An antibody binding this site must cover a patch of hydrophobic strands while satisfying the acids and exposed backbone of the loops around it. The target is the molybdopterin synthase sulfur carrier subunit from unclassified Euryarchaeota, and the binder is an Fv with a heavy chain (HC) and a light chain (LC). All structures and outcomes here are computed, with binding judged from how well each modelled interface fares, and nothing is measured.

Target: MGDAVKAWKISILAFGPLREHIGKEKIELSIVTKTTVMDVIKQFNLEKWVELGLKAAIDGNICSLNSILHDGAEIALLPPVSGG

Starting Fv: VH: EVQLQESGPSLVKPSQTLSLTCSVTGDSITRGRRSWIRKFPGNKLEYMGYISYDGSTYYHPSLKSRISITRDTSKNQYYLQLNSVTTEDTATYYCARTPLKYWGQGTSVTVSS VL: DIVLTQSPATLSVTPGDSVSLSCRASQSVMIFLHWYQQKSHESPRLLIKYATVSLSGIPSRFSGSGSGTDFTLSINSVETEDFGMYFCQQSFGQNKTFGGGTKLEIK

Backbone model:
Amino acid sequence: MGDAVKAWKISILAFGPLREHIGKEKIELSIVTKTTVMDVIKQFNLEKWVELGLKAAIDGNICSLNSILHDGAEIALLPPVSGG
Amino acid sequence: EVQLQESGPSLVKPSQTLSLTCSVTGDSITRGRRSWIRKFPGNKLEYMGYISYDGSTYYHPSLKSRISITRDTSKNQYYLQLNSVTTEDTATYYCARTPLKYWGQGTSVTVSS
Amino acid sequence: DIVLTQSPATLSVTPGDSVSLSCRASQSVMIFLHWYQQKSHESPRLLIKYATVSLSGIPSRFSGSGSGTDFTLSINSVETEDFGMYFCQQSFGQNKTFGGGTKLEIK
Repeated sequence: MGDAVKAWKISILAFGPLREHIGKEKIELSIVTKTTVMDVIKQFNLEKWVELGLKAAIDGNICSLNSILHDGAEIALLPPVSGG
Repeated sequence: EVQLQESGPSLVKPSQTLSLTCSVTGDSITRGRRSWIRKFPGNKLEYMGYISYDGSTYYHPSLKSRISITRDTSKNQYYLQLNSVTTEDTATYYCARTPLKYWGQGTSVTVSS
Repeated sequence: DIVLTQSPATLSVTPGDSVSLSCRASQSVMIFLHWYQQKSHESPRLLIKYATVSLSGIPSRFSGSGSGTDFTLSINSVETEDFGMYFCQQSFGQNKTFGGGTKLEIK
């Protein structure tokens, strides 16, 4: 109980078929510090999309799925492209 | 209501350092990335760089040798220093939050002898 | 750097006209292309993010389309409040860049 729990608020935008898996185009989510993009992906059971090439952006900037989020971050989740 | 306000000198002599302050109200500067953008005469916009929530910085390569972006979280302010200015640094300077939804009003800076 | 080329540089129209503003990228930026409006003596205002997503409070007459290298901002039935500068901006690369702008002016 020594440290105050920091709850960050982030928003998630989903594109294409990811909207159906998340159920909405945009979601607000409370997270703890040091939460990564991959942690959010796991929370929404989207790991299979990662295997297919899912891409993400933080605040409009394409990023690694291992990127650590920040308070007020906007995450865009983009479906994989076919082929390749 | 989120507000950003630039402040600093409107006139700077060549070879001096331009120092600007962005004061933020209604939002913590540790939310999002805190950017500096400038608009040259002729309506050309340049993204200069940012300071992230963890204090790390990114600078445009053309400015990297001359630019510094810093912050003071206790004052909810962040700062631009641009060293060794020339007349080509004459511009309107904006502070903004990433994503670039929230902008300051801009401050005009002239570099002239 | 990724170069964004906006055309036309100036577009003179009568209120009520519908217009399209072009932004072309020197390489693919996927959907990481954003549109701003800047009126005289004002700061830029984000209209469209991720090529097609309108921000809350933006009039429905504004819409964005495109992906990859070719992007369009459309304004259906221009209103007098819409005159000003329009900029595209890419965020695909770490070196964010803006287009040169399109001035929308009254004919």

Numbering runs sequentially along each chain. Binder residues carry HC or LC, and unprefixed residues are the target's.

At the start, LC I31, LC F32 and LC Y50 cover the strand residues L13, F15, A57, A76 and L78. LC Y50 and LC S91 hydrogen-bond to the backbone of G60, while salt bridges join LC K49 to E74 and HC R31 to D71. This Fv is the first baseline, the best design so far, from which each new design is made.

## Design 1: HC 30, LC 49 and LC 50

The variant with HC T30D, LC K49S and LC Y50L is predicted to be a far worse binder than the baseline. It has no reliable placement on the target, so only the old contacts can guide us. Serine cannot replace the salt bridge from framework residue LC K49 to E74, and leucine lacks the ring and hydroxyl that LC Y50 uses in CDR-L2. HC T30D also puts an acid near D71. Any of these could contribute.

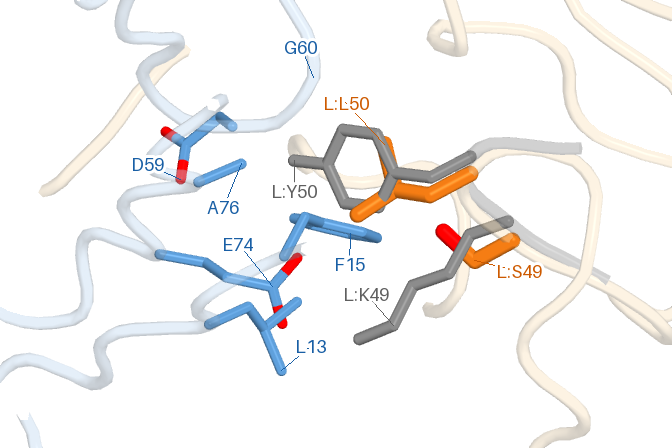
LC Y50L and LC K49S laid onto the baseline pose near F15, G60 and E74, with old side chains gray, new ones orange and target residues blue. Each close-up shows one of several predicted models, with close polar atoms joined by dashes; the text follows the consensus of the predictions, so the two can differ.

## Design 2: HC 31, HC 99 and LC 31

With HC R31L, HC P99N and LC I31M, predicted binding moves downward, and the pose is uncertain. Leucine cannot pair with D71 as arginine does. Asparagine may loosen CDR-H3 where proline rests against D59, and methionine puts a more flexible chain where isoleucine meets F15 and L78.

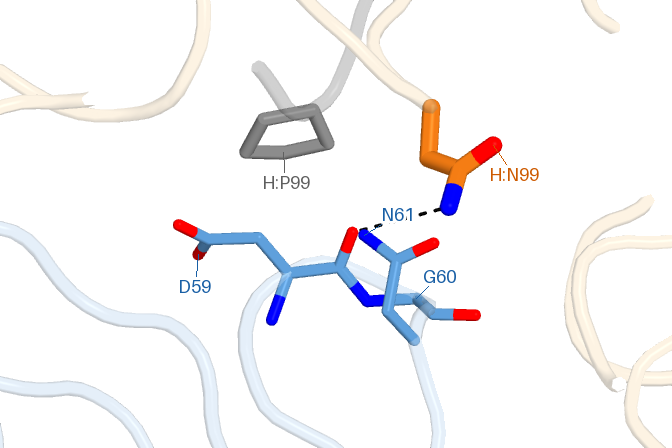
HC P99N beside D59, G60 and N61.

## Design 3: HC 31, HC 53 and LC 32

If HC R31K, HC Y53F and LC F32W are tested together, they should come out behind the baseline. Lysine still touches D71 but loses the salt bridge, and HC F53 stays against H70. In CDR-L1, tryptophan keeps A57 and I62 but trades L78 for A56. A new backbone hydrogen bond from HC G32 to H70 apparently does not compensate.

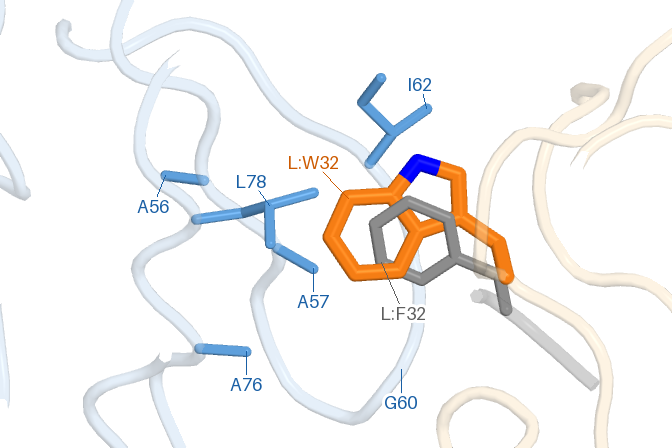
LC F32W among A56, A57, I62 and L78.

## Design 4: LC 50 and LC 92

Modelling LC Y50H with LC F92Y suggests much poorer binding. No dependable pose emerges. Histidine is smaller and more polar than tyrosine, so it may neither cover L13, F15 and A76 nor reach the G60 backbone. LC F92Y adds a hydroxyl to the CDR-L3 ring that lies against hydrophobic I62.

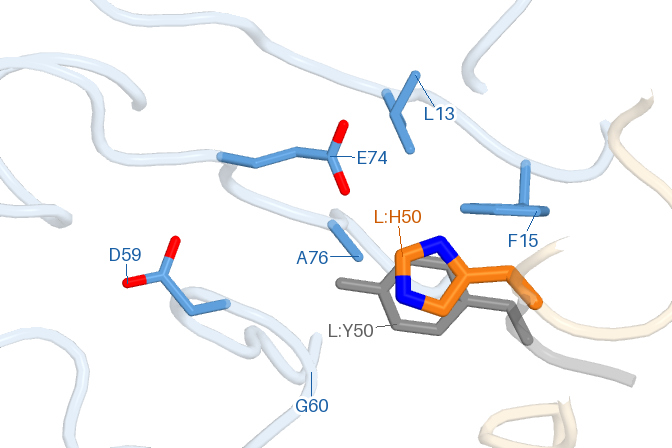
LC Y50H near L13, F15, G60 and A76.

## Design 5: HC 30, HC 31 and LC 32

The combination of HC T30S, HC R31L and LC F32Y is expected to bind far worse than the baseline, and the model cannot settle on a complex. HC T30 only grazes D71, so the other edits are likelier causes. Leucine again removes the salt bridge, while tyrosine brings a hydroxyl toward A57, I62 and L78, whose side chains cannot hydrogen-bond with it.

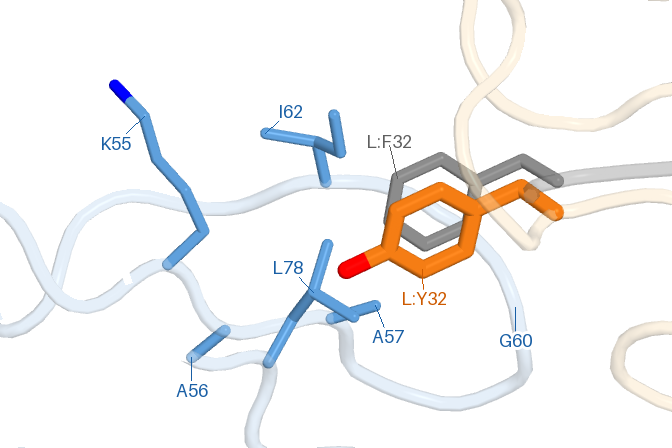
LC F32Y beside A57, I62 and L78.

## Design 6: HC 31, HC 99 and LC 31

For HC R31H, HC P99K and LC I31Y, the predicted direction is steeply downward. With no trustworthy pose, the reasons are guesses. Mostly neutral histidine is a weak partner for D71, and tyrosine may crowd F15 and L78. Lysine offers D59 a positive charge but gives up proline's rigidity.

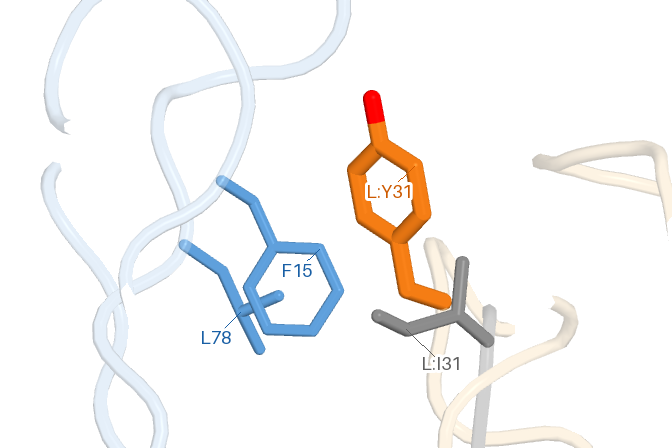
LC I31Y next to F15 and L78.

## Design 7: HC 32, LC 30 and LC 32

A design carrying HC G32Y, LC M30N and LC F32L should come out ahead of the baseline in predicted binding. In CDR-H1, glycine offers only a backbone hydrogen bond to D71, whereas tyrosine lies against D59, H70 and G72 and bonds to the G72 backbone. LC 30 shifts its contact from K55 to L78, and leucine keeps phenylalanine's partners A57, I62 and L78 with less bulk.

LC S91 also gains contact with N61 and a backbone-to-backbone bond with I62, perhaps because the Fv sits more snugly. The credit cannot be divided, and all three edits enter the baseline.

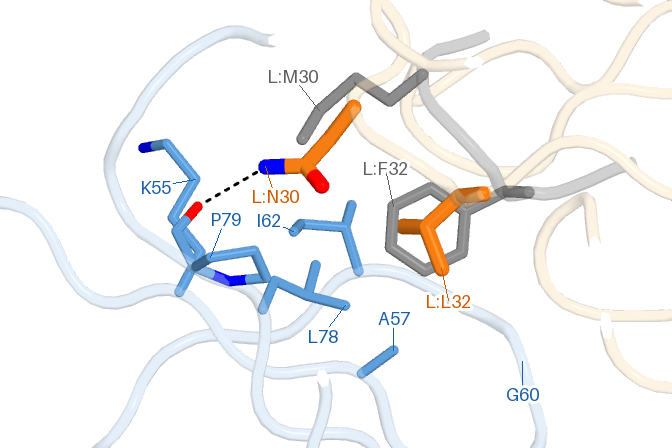
LC F32L and LC M30N near K55, A57, I62 and L78.

## Design 8: HC 31, HC 32 and LC 91

Modelling HC R31A, HC Y32F and LC S91D points to much poorer binding, with no convincing pose. HC R31 by now only brushes the target, so alanine removes little direct contact. Phenylalanine, however, lacks the hydroxyl that bonds to G72, and aspartate at LC 91 presses a negative charge against the loop that carries D59 and G60.

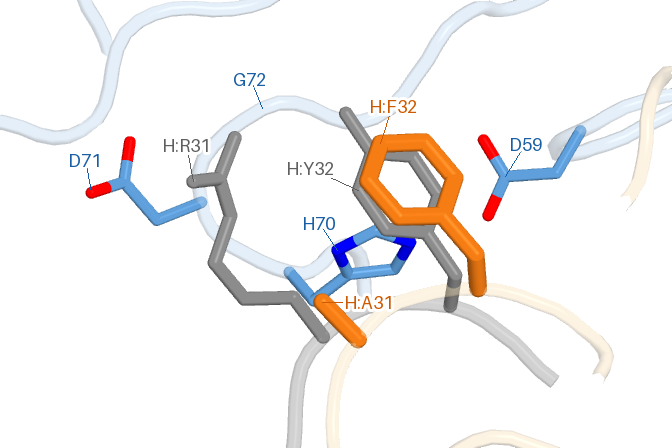
HC Y32F and HC R31A near D59, H70, D71 and G72.

## Design 9: HC 31, HC 53 and LC 93

The variant with HC R31S, HC Y53L and LC G93T is predicted to be a better binder than the baseline. Serine replaces the loosely engaged arginine and makes a backbone hydrogen bond with H70. In CDR-H2, leucine keeps tyrosine's contact with H70, while LC T93 lightly touches I62 where glycine had no steady partner.

HC T98 gains hydrogen bonds to N61 and the D59 backbone, although LC S91 loses its contact with N61. Smaller side chains may let the HC settle against these loops. All three edits are carried forward.

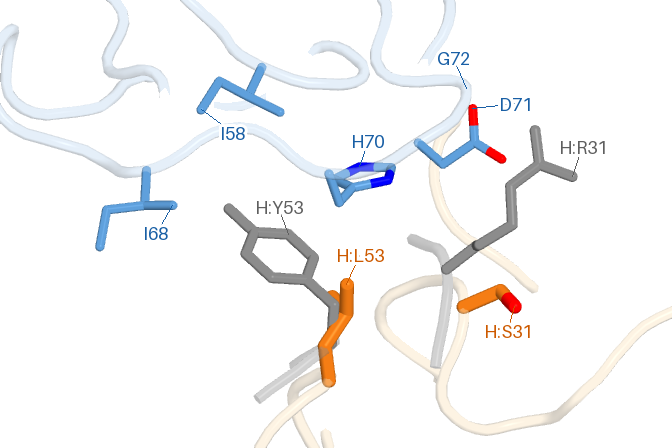
HC R31S and HC Y53L around H70, D71 and G72.

## Design 10: LC 31 and LC 32

With LC I31M and LC L32F, predicted binding falls sharply. Methionine still meets F15 and L78, and phenylalanine adds K55 to leucine's partners. Elsewhere, LC N30 reaches V81 and LC Y50 reaches A57. Yet HC T98 loses its hydrogen bonds, and LC Y50 loses one that it makes to E74 in the baseline. Extra bulk in CDR-L1 may shift the Fv enough to break polar contacts some distance away.

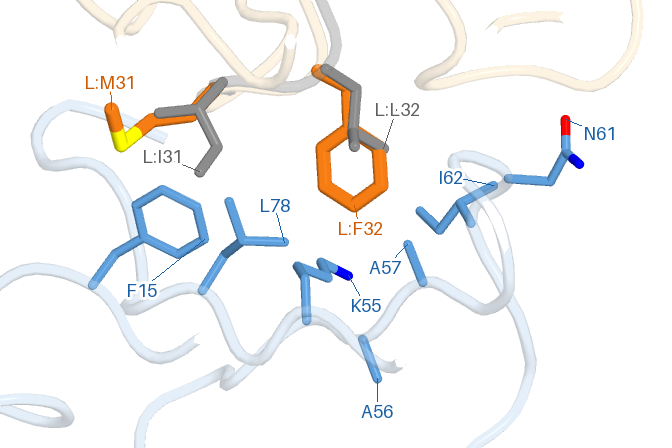
LC L32F and LC I31M against F15, K55, A57, I62 and L78.

## Design 11: HC 53, LC 30 and LC 32

If HC L53Y, LC N30D and LC L32Y are tested, they should land far behind the baseline. The model finds no secure placement. Baseline LC N30 hydrogen-bonds to the P79 backbone, and aspartate has no side-chain donor for that carbonyl. The tyrosines put rings back where leucines now serve, against H70 and in the A57, I62 and L78 patch.

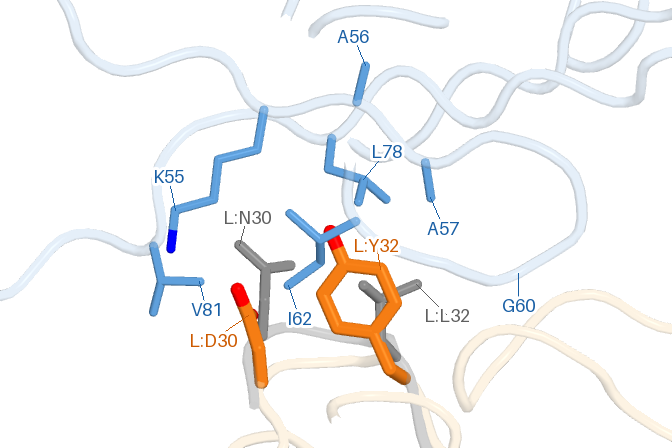
LC L32Y and LC N30D near K55, A57, I62, L78 and V81.

## Design 12: HC 53, LC 32 and LC 49

Modelling HC L53F, LC L32Y and LC K49Y suggests far weaker binding, again without a reliable pose. LC K49Y removes the charge that pairs with E74, and HC L53F adds bulk beside H70. Every design with tyrosine at LC 32 has now fared badly, which hints at a poor fit, although other edits always accompany it.

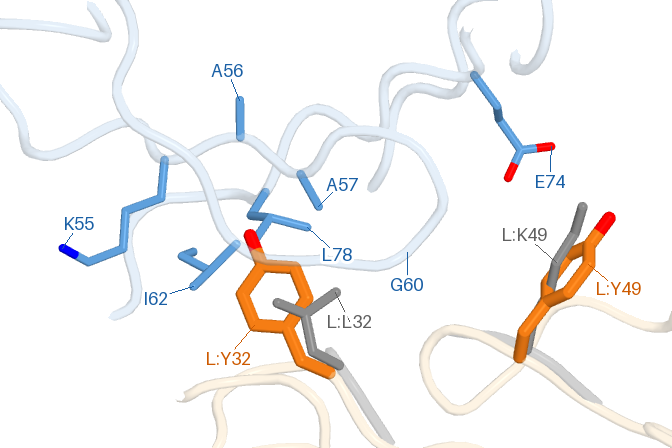
LC L32Y and LC K49Y laid onto the baseline pose near A57, I62, E74 and L78.

## Design 13: HC 98 and LC 96

The variant with HC T98A and LC K96L is expected to bind the target better than the baseline. Alanine gives up threonine's hydrogen bonds to D59 and N61, and leucine only skims N61, which lysine rested against. LC S91 regains its contact with N61.

These contacts do not explain the gain well. One possibility is that partly burying a hydroxyl and a charge costs more than their interactions return. Both edits join the baseline.

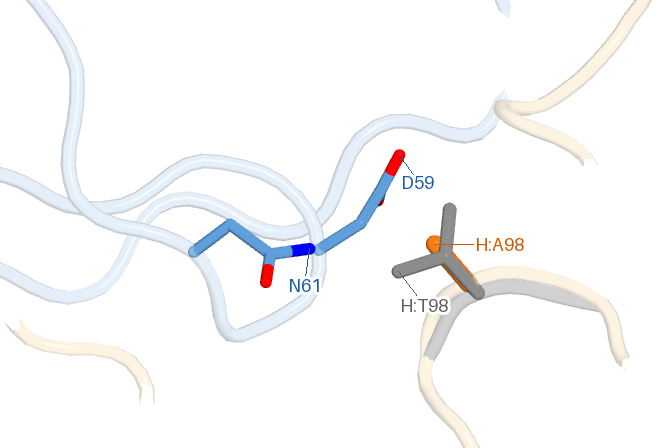
HC T98A beside D59 and N61.

## Design 14: HC 31, HC 98 and LC 50

For HC S31Y, HC A98L and LC Y50W, predicted binding heads sharply downward, and the complex is poorly defined. Each edit adds bulk: beside H70, beside D59 and N61, and over the strands. Tryptophan offers ample hydrophobic surface but lacks the hydroxyl of LC Y50, which bonds with G60 and E74.

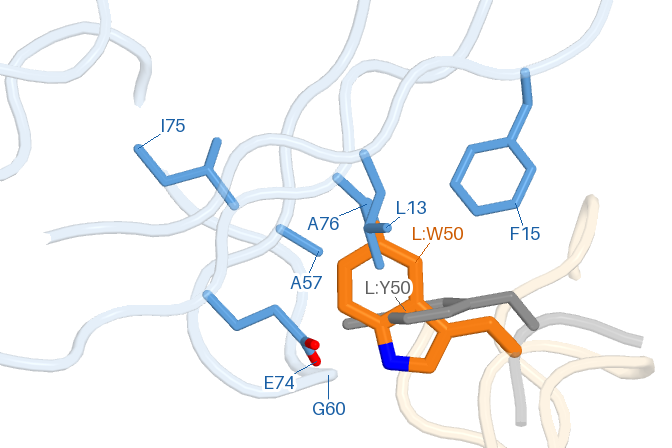
LC Y50W near L13, F15, G60, E74 and A76.

## Design 15: LC 93 and LC 96

A design with LC T93P and LC L96R should finish far behind the baseline in predicted binding. Proline makes firmer contact with I62 than threonine does, and both LC R96 and HC R33 gain hydrogen bonds to N61. However, HC Y32 loses its bond to G72, LC L32 leaves A57, and LC S91 loses contact with N61. The local gains seem to come at the expense of the wider fit.

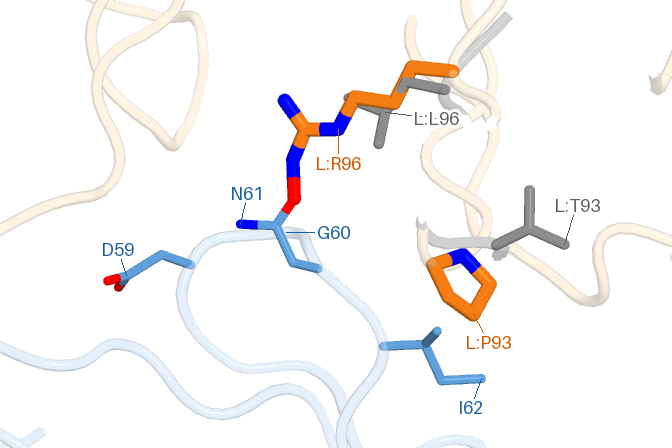
LC L96R and LC T93P along D59, G60, N61 and I62.

## Design 16: LC 32, LC 34 and LC 91

Modelling LC L32V, LC H34S and LC S91L suggests poorer binding. Valine, apparently too short, loses A57 and only grazes G60, I62 and L78. Serine at LC 34 gives up histidine's faint touch on G60. LC L91 lies against G60 and N61 and keeps the backbone bond with I62, but loses the hydrogen bond to G60. LC Y50 gains A57 while losing its bond to E74.

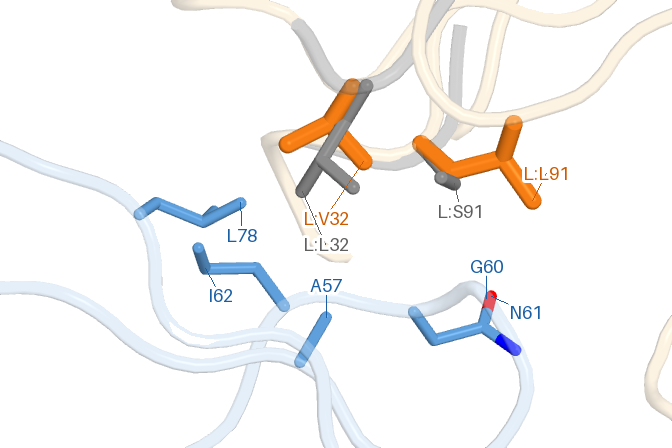
LC S91L and LC L32V near A57, G60, N61, I62 and L78.

## What the predictions favor

The best overall is design 13, which has a confidently modelled interface and is predicted to bind far better than the start. It carries HC R31S, G32Y, Y53L and T98A, with LC M30N, F32L, G93T and K96L.

Final Fv: VH: EVQLQESGPSLVKPSQTLSLTCSVTGDSITSYRRSWIRKFPGNKLEYMGYISLDGSTYYHPSLKSRISITRDTSKNQYYLQLNSVTTEDTATYYCARAPLKYWGQGTSVTVSS VL: DIVLTQSPATLSVTPGDSVSLSCRASQSVNILLHWYQQKSHESPRLLIKYATVSLSGIPSRFSGSGSGTDFTLSINSVETEDFGMYFCQQSFTQNLTFGGGTKLEIK

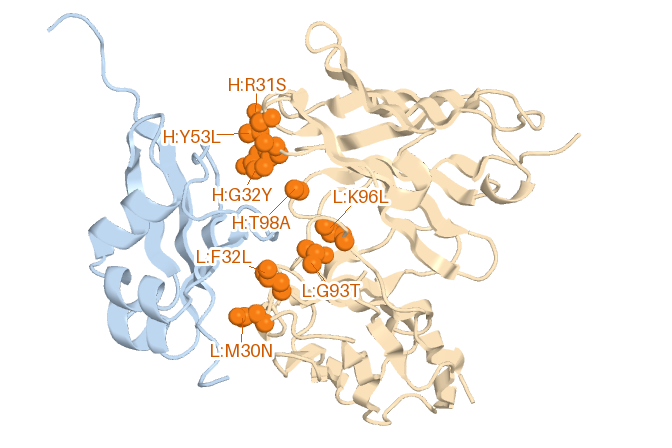
The whole final complex, with the target pale blue, the binder pale orange and side chains that differ from the start as orange spheres.

Because edits always come in groups, each preference is an inference. Over the strands, the predictions favor tyrosine at LC 50, covering L13, F15 and A76 while bonding to G60 and E74, with LC K49 supplying the salt bridge. LC 31 and LC 32 suit medium aliphatic side chains, isoleucine and leucine, supported by LC V53 on F15 and LC F92 on I62.

Along the loops, the models favor neutral residues that bond to backbone: HC Y32 at G72, HC S31 at H70, LC S91 at G60 and I62, and LC N30 at P79. Leucine suffices at HC 53, and the D71 salt bridge appears dispensable once HC Y32 is present. Around D59 and N61, they favor nonpolar HC A98, HC P99 and LC L96.

The changes to avoid are replacing LC Y50 or LC K49, putting a ring or a shorter chain in place of LC L32, and adding charge or bulk against the loop from D59 to I62.